# A minibinder against 4-coumarate–CoA ligase

Target, 4-coumarate–CoA ligase from Mesangiospermae (possibly a single domain): MIREVLVGVAWRVAPQRSSGIAAGSVPVSPFASIWRLDMIKRFLARFPNVRFSQAYGLTESTGGVFRAFGPEESQRLGSTGRLMAGCEAKIVDPSTGIALHPCEQGELWVRGPTIMKGYIGDEEATSAILNSEGWLKTGDLCYIDNNGFLFVVDRLKELIKYKGYQVPPAELEHLLQMHNDIIEAAVIPYPDDEAGEVPMAFIVRKPNSTLQEAEIMELVAKQVASYRRIRRVSFVDSIPKNSTGKIMRKDLMKLAMIKTNSKL

Starting binder, 75 residues: SNDEIYQALFLASDGTLYMATVTIDKDDKTKSVILTSVDKDGNPGVYNIPLDDVKRDGNIVSFIHDERLFIVLLP

Backbone model:
């Protein structure tokens, strides 16, 4: 009986040693799953001779927009590499359209002939996300460091809006997943009359764990600014995910609303 | 020689990380599928998926492992 479906976009592997396990090269697309640093470290701890790299690109593009070349660039774990020749990129405040400085988080905008060809087959979708200057708005929250390496933080539409601040669920999920007693974690926006939304965590604990809500909240609170703190916790048996491994946050939001209503 | 090697990454619902390595020969036929894994506790796994259990439809390579259907989209 099939208990889940996993979909992965494959990428051609650059030549490696003939006897070794080849490095993973690409989850691609604005919607592709990207392995975060903790996932990469966990994999490399068991397969240390694998040269791991990631690239960032569109589903239709095999060349990517950002890619690591060679061992020096591949050592920036958690990055999807540097901008490829012929492409342009900037990090933009999505509310103002103003370009941001290195290491500042914003929406990744990309431009180039390869980008336009990747969307030509769907002209209506292309017009919806391409501005008059030819910039493709990726919908990904990113920053580019001082050495030109891209880091993908989250999807813009997944951001939690707490008192006007934007809180990425993925950062909170990463912190939670580092705890040995947490099998899985998901963070969603939960409606709040004063804040608009608050971060709510759903936690799958190991069997026989005594981990409680207060410990979850304190773990996060010690590591983040006050506006990023988790304000609600629910323990669940599993986290719903789609076929690409993406958390089904709408299903979790429905569950959160049902539990609230049943208390009334 | 002329084999092409592709990799795809997956995150399972239980936190297990999977990497599928698909080798395609010069005649565009699937030559091997190796699935490597690391679970949430760090336990590794390496599985050579029997080719009789691998299905190919155009740019889609699929197989079942541990009651999970893996779908690999080749470029």
């Amino acid at each position: 009986m099939i208990r889940e479906v996993l979909v992965g976009v494959a990428w051609r592997v650059a030549p490696q040693r003939s006897s070794g396990i080849a490095a993973g090269s690409v989850p691609v697309s604005p919607f592709a799953s990207i392995w975060r640093l903790d996932m990469i470290k966990r994999f490399l701890a068991r397969f240390p001779n694998v040269r791991f790299s990631q690239a960032y690109g569109l589903t239709e593009s095999t060349g990517g927009v950002f890619r690591a070349f060679g061992p020096e660039e591949s050592q920036r774990l958690g990055s999807t590499g540097r901008l490829m020749a012929g492409c342009e990129a900037k990090i933009v405040d999505p509310s103002t359209g103003i370009a941001l400085h290195p290491c500042e988080q914003g929406e990744l905008w990309v431009r180039g002939p390869t980008i336009m060809k990747g969307y030509i087959g769907d002209e209506e979708a292309t017009s919806a996300i391409l501005n008059s200057e030819g910039w493709l708005k990726t919908g990904d929250l990113c920053y580019i460091d001082n050495n030109g390496f891209l880091f993908v933080v989250d999807r813009l539409k997944e951001l939690i809006k707490y008192k006007g601040y934007q809180v990425p669920p993925a950062e909170l999920e990463h912190l939670l997943q580092m705890h040995n007693d947490i099998i899985e974690a998901a963070v969603i926006p939960y409606p709040d009359d004063e804040a608009g939304e608050v971060p709510m965590a759903f936690i799958v604990r190991k069997p026989n764990s005594t981990l409680q809500e207060a410990e979850i909240m304190e773990l996060v609170a010690k590591q983040v600014a006050s506006y990023r703190r988790i304000r609600r916790v629910s323990f669940v048996d599993s986290i719903p995910k789609n076929s690409t491994g993406k958390i089904m946050r709408k299903d979790l939001m429905k569950l959160a609303m049902i539990k609230t209503n049943s208390k009334l | 020689s002329n084999d092409e090697i592709y990799q795809a990454l997956f995150l399972a619902s239980d936190g297990t990380l999977y990497m599928a390595t698909v080798t395609i020969d010069k005649d565009d036929k699937t030559k091997s599928v190796i699935l490597t894994s690391v679970d949430k506790d760090g336990n590794p796994g390496v599985y050579n998926i029997p080719l009789d259990d691998v299905k190919r439809d155009g740019n889609i390579v699929s197989f079942i492992h541990d009651e999970r259907l893996f779908i690999v989209l080749l470029p």

The site centred on the target's N-terminal stretch, Ile2 to Val13. The binder's first and seventh strands made backbone hydrogen bonds along it, while its second to fourth strands met target residues including Phe43 and Phe47. All structures and binding effects here, however plausible, were computed rather than measured.

## The first two strands

The first mutant had aspartate in place of binder Glu4, which formed a salt bridge with target Arg12, and arginine in place of Met19, which lay against target Phe43. The pair was predicted to stabilize binding and became the incumbent, the best design so far. Asp4 kept the bridge, while Arg19 only grazed target Thr62 and Gly63. The binder also shifted, bringing its Leu73 onto target Trp35. The new placement may have mattered more than either side chain's own contacts.

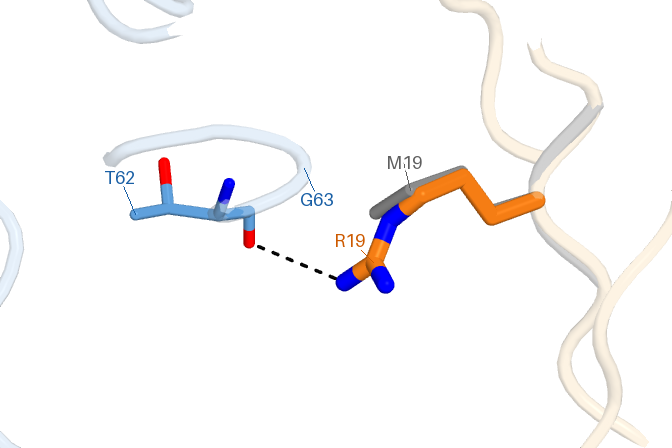
Arginine in place of Met19 near target Thr62 and Gly63, with the old binder overlaid on the new pose (old side chain gray, new orange, target residues blue). Only one of the repeated predictions is pictured each time, with dashes for its possible hydrogen bonds; the text follows the consensus of the predictions, so the two can differ.

Next came isoleucine in place of binder Leu11, which touched target Phe69 and hydrogen-bonded through its backbone to Arg51. Predicted affinity was higher, and the change was carried forward. Ile11 kept that bond and spread across target Ala68, Phe69, Gly70 and Pro71. Branching close to the backbone suits a strand and probably fitted this loop more closely.

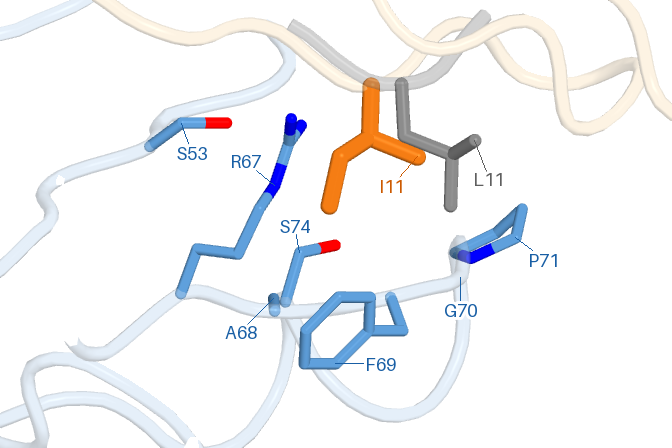
Isoleucine in place of Leu11, with target Arg67 through Pro71.

## The C-terminal end and the Phe69 loop

Alanine in place of binder Leu74 shortened a residue that only brushed target Ala10 and Thr244. Modelled binding deteriorated sharply, leaving no reliable pose. Such faint contacts did not explain the loss; the leucine may have supported the binder's own fold.

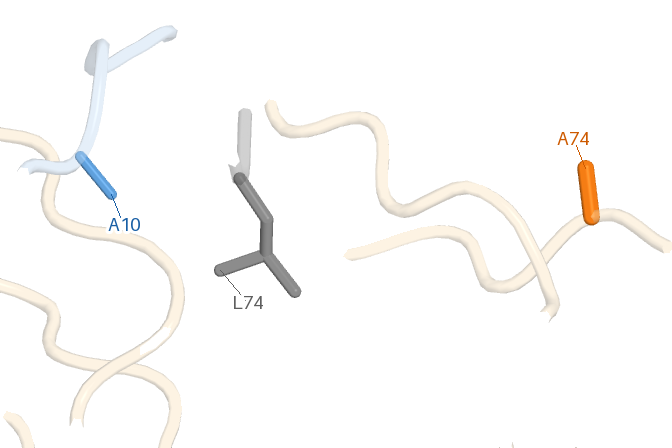
Alanine in place of Leu74 near target Ala10, overlaid on the earlier pose.

Another mutant combined alanine in place of binder Leu17, which rested on target Arg67 and Phe69, with tyrosine in place of Phe70, which rested on target Leu6. Its hold was predicted to loosen. Tyr70 still met Leu6, but Ala17 scarcely reached Arg67, and binder Tyr18 lost Leu6. Reduced nonpolar packing was a plausible cause, though neither change was isolated.

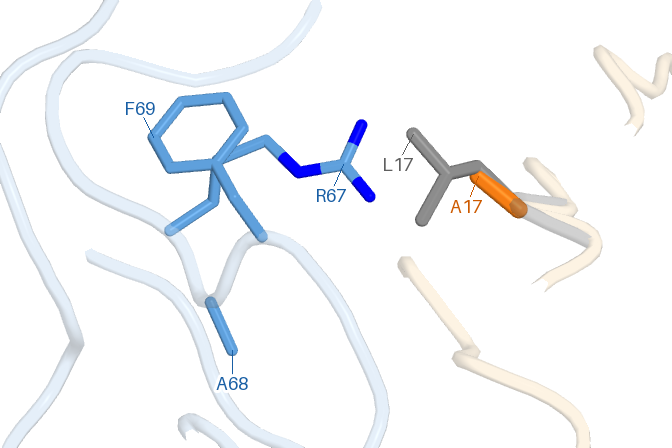
Alanine in place of Leu17, with target Arg67, Ala68 and Phe69.

Phenylalanine in place of the same Leu17 was paired with leucine in place of binder Ala12, which skimmed target Glu4, Leu6, Arg51 and Pro71. The prediction was worse than for the incumbent. Leu12 reached target Leu6, but binder Tyr18 lost it, and Phe17 kept only Arg67. The added bulk seemed to displace existing contacts.

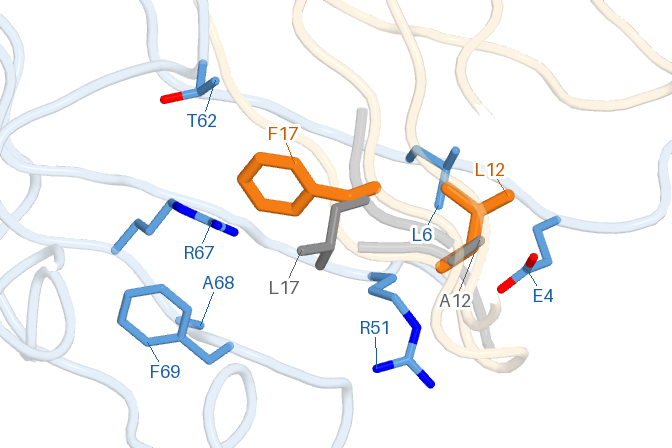
Leucine in place of Ala12 and phenylalanine in place of Leu17, with target Leu6, Arg51, Arg67 and Phe69.

## Around target Gly8

Glutamate in place of binder Ala8, which sat against target Gly8 and Ala10, came with phenylalanine in place of Leu73. That leucine touched target Val7, Val9 and Trp35 and paired with the backbone of Gly8 and Ala10. The changes severely impaired predicted binding, and no dependable pose emerged. Either larger side chain could have crowded the paired strands.

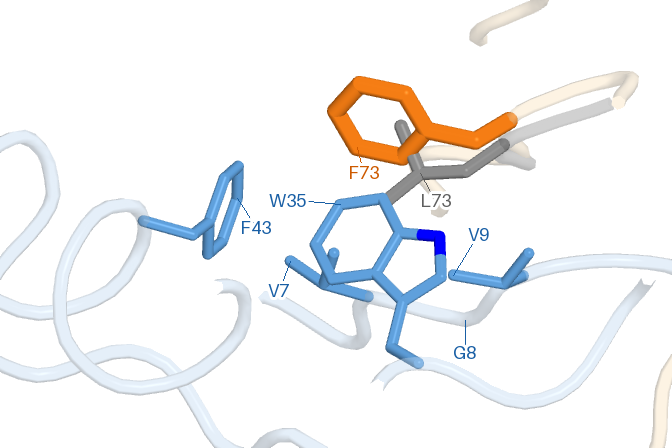
Phenylalanine in place of Leu73, with target Val7, Val9 and Trp35.

The next mutant had proline in place of binder Leu9, histidine in place of Phe10 and threonine in place of Ser62. Leu9 had touched target Trp11, Ala55 and Arg67, Phe10 had covered Leu6 through Gly8, and Ser62 had no lasting partner. The computed verdict was stabilizing, and this mutant became the incumbent.

Pro9 settled on target Ser53, Gln54 and Ala55. His10 kept the ring's packing and added a hydrogen bond to the Gly8 backbone, while Thr62 stayed uninvolved. Binder Tyr18 gained a backbone hydrogen bond to target Arg67. The new bonds may have helped, but no change could be credited alone.

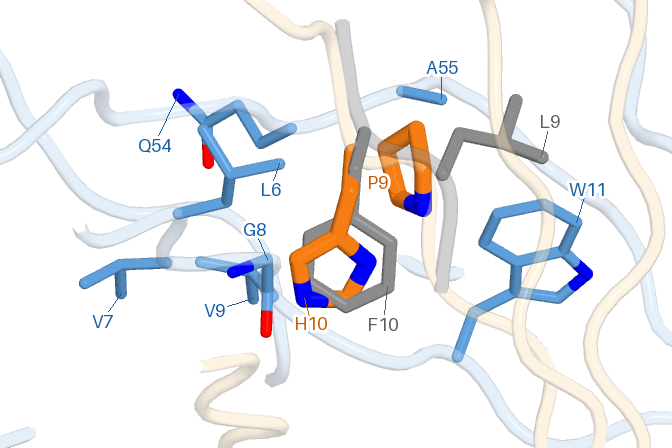
Proline in place of Leu9 and histidine in place of Phe10, with target Leu6 through Gly8, Gln54 and Ala55.

## The Arg3 end and the Arg67 region

Isoleucine in place of that Pro9 was combined with tyrosine in place of binder Leu17, now touching only target Phe69, and isoleucine in place of Glu67, which packed and backbone-paired with target Arg3. Predicted affinity was far lower. Ile67 retained Arg3, but Ile9 moved to target Trp11 and Tyr17 to Thr62 and Gly63. Binder Tyr18 lost its bond to Arg67, and Gln7 and Arg19 lost target Gly63, suggesting that this whole side had been disturbed.

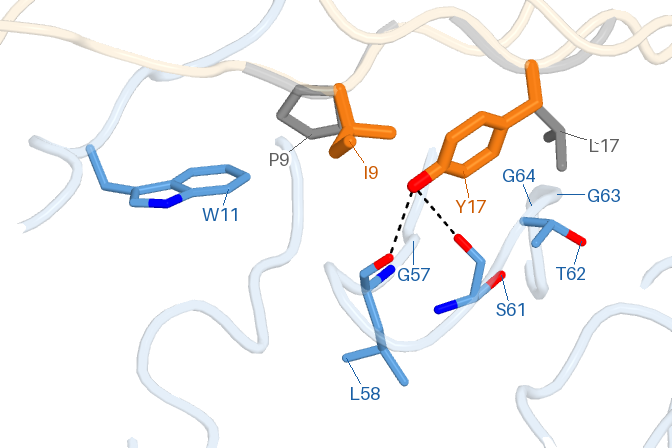
Isoleucine in place of Pro9 and tyrosine in place of Leu17, with target Trp11, Thr62 and Gly63 and the old binder overlaid on the new pose.

On the seventh strand, one mutant put glutamate in place of both Arg68 and Leu69, and tyrosine in place of Leu73. Arg68 had formed a salt bridge with target Glu4, Leu69 had touched Val5, and Leu73 had lain against Val7, Val9 and Trp35. Modelled binding deteriorated greatly, with no trustworthy pose. Charge repulsion at Glu4, an acid against Val5 and crowding by the ring were all possible causes.

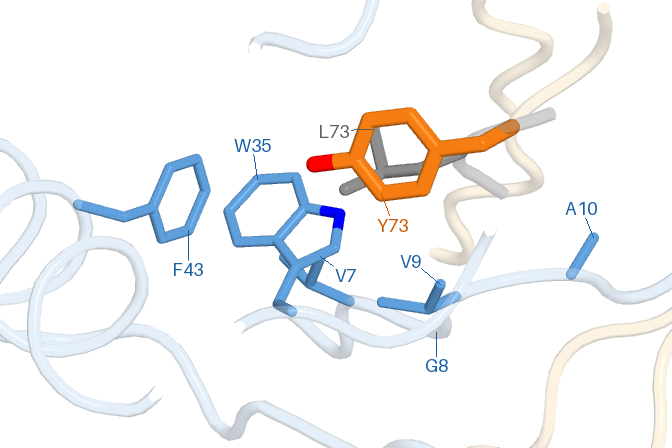
Tyrosine in place of Leu73, overlaid on the earlier pose with target Val7, Val9 and Trp35.

Phenylalanine in place of both binder Ile11 and Leu17 came with aspartate in place of Glu67. The old residues had touched, respectively, the target's Ala68, Gly70 and Pro71, its Phe69, and its Arg3. The predicted grip loosened. Phe11 gained backbone bonds to target Arg51 and Ser53 but lost Ala68, Phe17 traded Phe69 for Arg67, and Asp67 kept only its backbone bond. Binder Tyr18 also lost its bond to Arg67. The gains apparently failed to offset these losses.

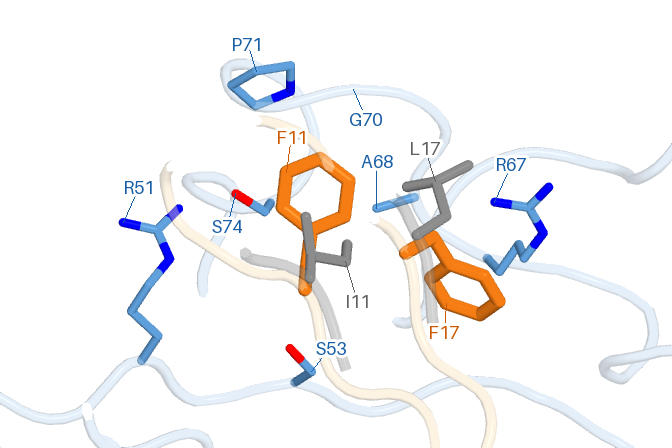
Phenylalanine in place of Ile11 and Leu17, with target Arg51, Ser53, Arg67, Gly70 and Pro71.

## Around target Leu6 and Gly63

Binder Tyr18 lay on target Leu6 and bonded to Arg67. Glutamate in its place was combined with aspartate in place of Leu69 and methionine in place of Leu73, the leucines facing target Val5, Val7, Val9 and Trp35. The prediction was far worse than for the incumbent, and the pose was uncertain. Acids probably suited this nonpolar surface poorly, though the methionine could also have contributed.

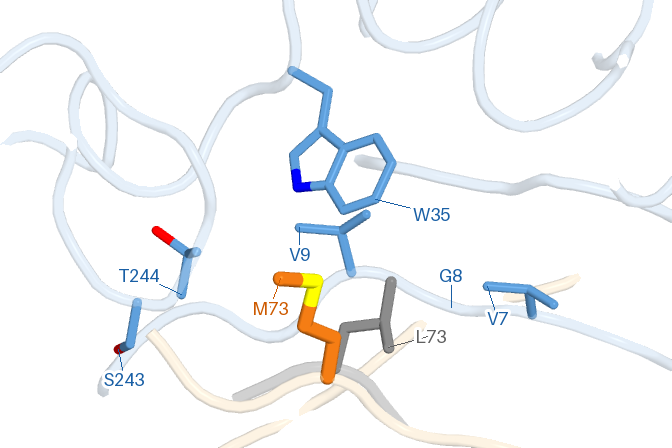
Methionine in place of Leu73, overlaid on the earlier pose with target Val7, Val9 and Trp35.

Aspartate in place of that Tyr18 accompanied isoleucine in place of binder Leu17, beside target Phe69, and aspartate in place of Asn59, which grazed target Ser243 and Thr244. Together they badly impaired predicted binding and gave no credible pose. Losing the ring over Leu6 was a possible cause shared with the preceding mutant.

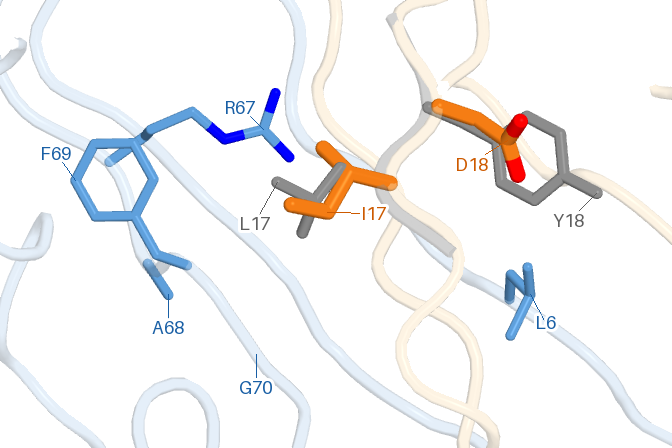
Isoleucine in place of Leu17 and aspartate in place of Tyr18, overlaid on the earlier pose with target Leu6, Arg67 and Phe69.

Leucine was then tried in place of both binder Ala8, against target Gly8 and Ala10, and Phe70, against target Leu6. The computed effect was strongly destabilizing. Both leucines kept those partners, but the binder shifted, its Gln7 losing target Trp11 and Gly63 and its Pro9 losing Ser53. As with glutamate earlier, position 8 may have lacked room.

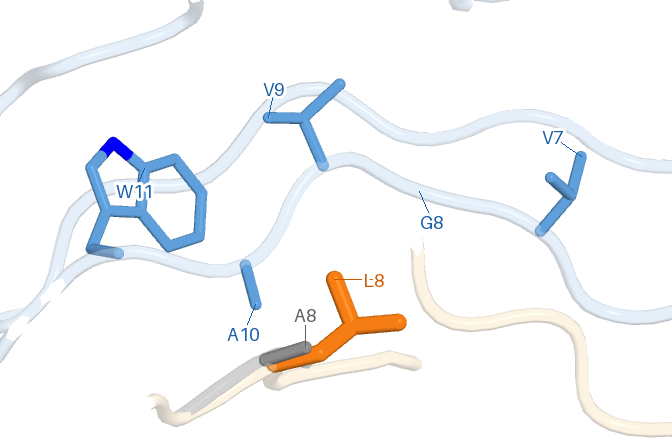
Leucine in place of Ala8, with target Gly8 and Ala10 and the old binder overlaid on the new pose.

Phenylalanine in place of binder Arg19 altered a residue resting on target Gly63. Predicted affinity was much lower, with no convincing pose. That modest contact hardly explained the drop, although a rigid ring might have fitted worse than flexible arginine or the original methionine.

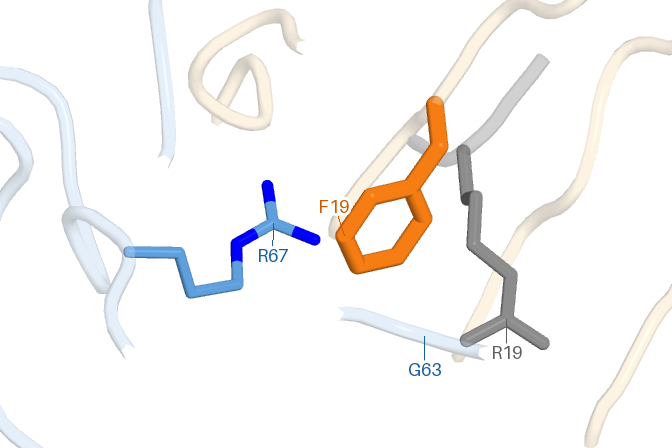
Phenylalanine in place of Arg19, overlaid on the earlier pose with target Gly63 and Arg67.

Phenylalanine in place of binder Tyr6, which touched target Arg12, was paired with glutamine in place of Ser13, whose backbone and side chain both bonded to target Glu4. Modelled binding remained essentially unchanged, and the incumbent stayed. Phe6 kept Arg12, Gln13 kept only the backbone bond, and binder Ile11 gained contact with target Arg51. Both hydroxyls seemed dispensable, unless gains masked losses.

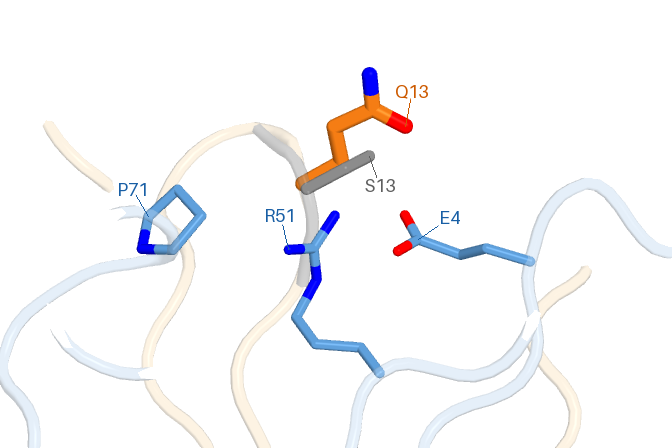
Glutamine in place of Ser13, with target Glu4, Arg51 and Pro71.

## What the target wanted

The best design carried Asp4, Pro9, His10, Ile11, Arg19 and Thr62. It was predicted to bind far better than the start, with a confidently modelled interface.

Final binder: SNDDIYQAPHIASDGTLYRATVTIDKDDKTKSVILTSVDKDGNPGVYNIPLDDVKRDGNIVTFIHDERLFIVLLP

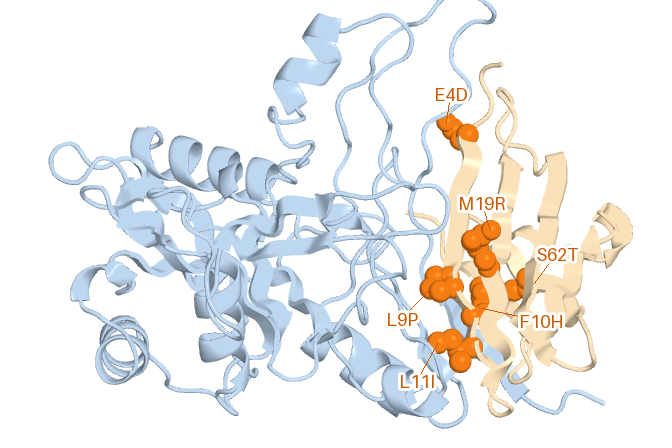
The final complex, with the target pale blue, the binder pale orange and side chains differing from the start as orange spheres.

The predictions favored backbone pairing with the target's Arg3 to Val13 stretch, through binder residues 5, 7, 67, 69, 71 and 73. Nonpolar Leu69, Ile71 and Leu73 covered the target's valines, and Phe70 and Tyr18 covered its Leu6. Binder Asp4, Asp66 and Arg68 supplied opposite charges for target Arg12, Arg3 and Glu4.

They also favored small Ala8, compact Pro9, a hydrogen-bonding ring at 10, isoleucine at 11, leucine at 17 and 74, and arginine at 19. The clearest changes to avoid were alanine at 74 and phenylalanine at 19, each tested alone. Acids at 18 or 69, larger residues at 8 and replacements of Leu17 or Leu73 also accompanied predicted losses, but always alongside other changes.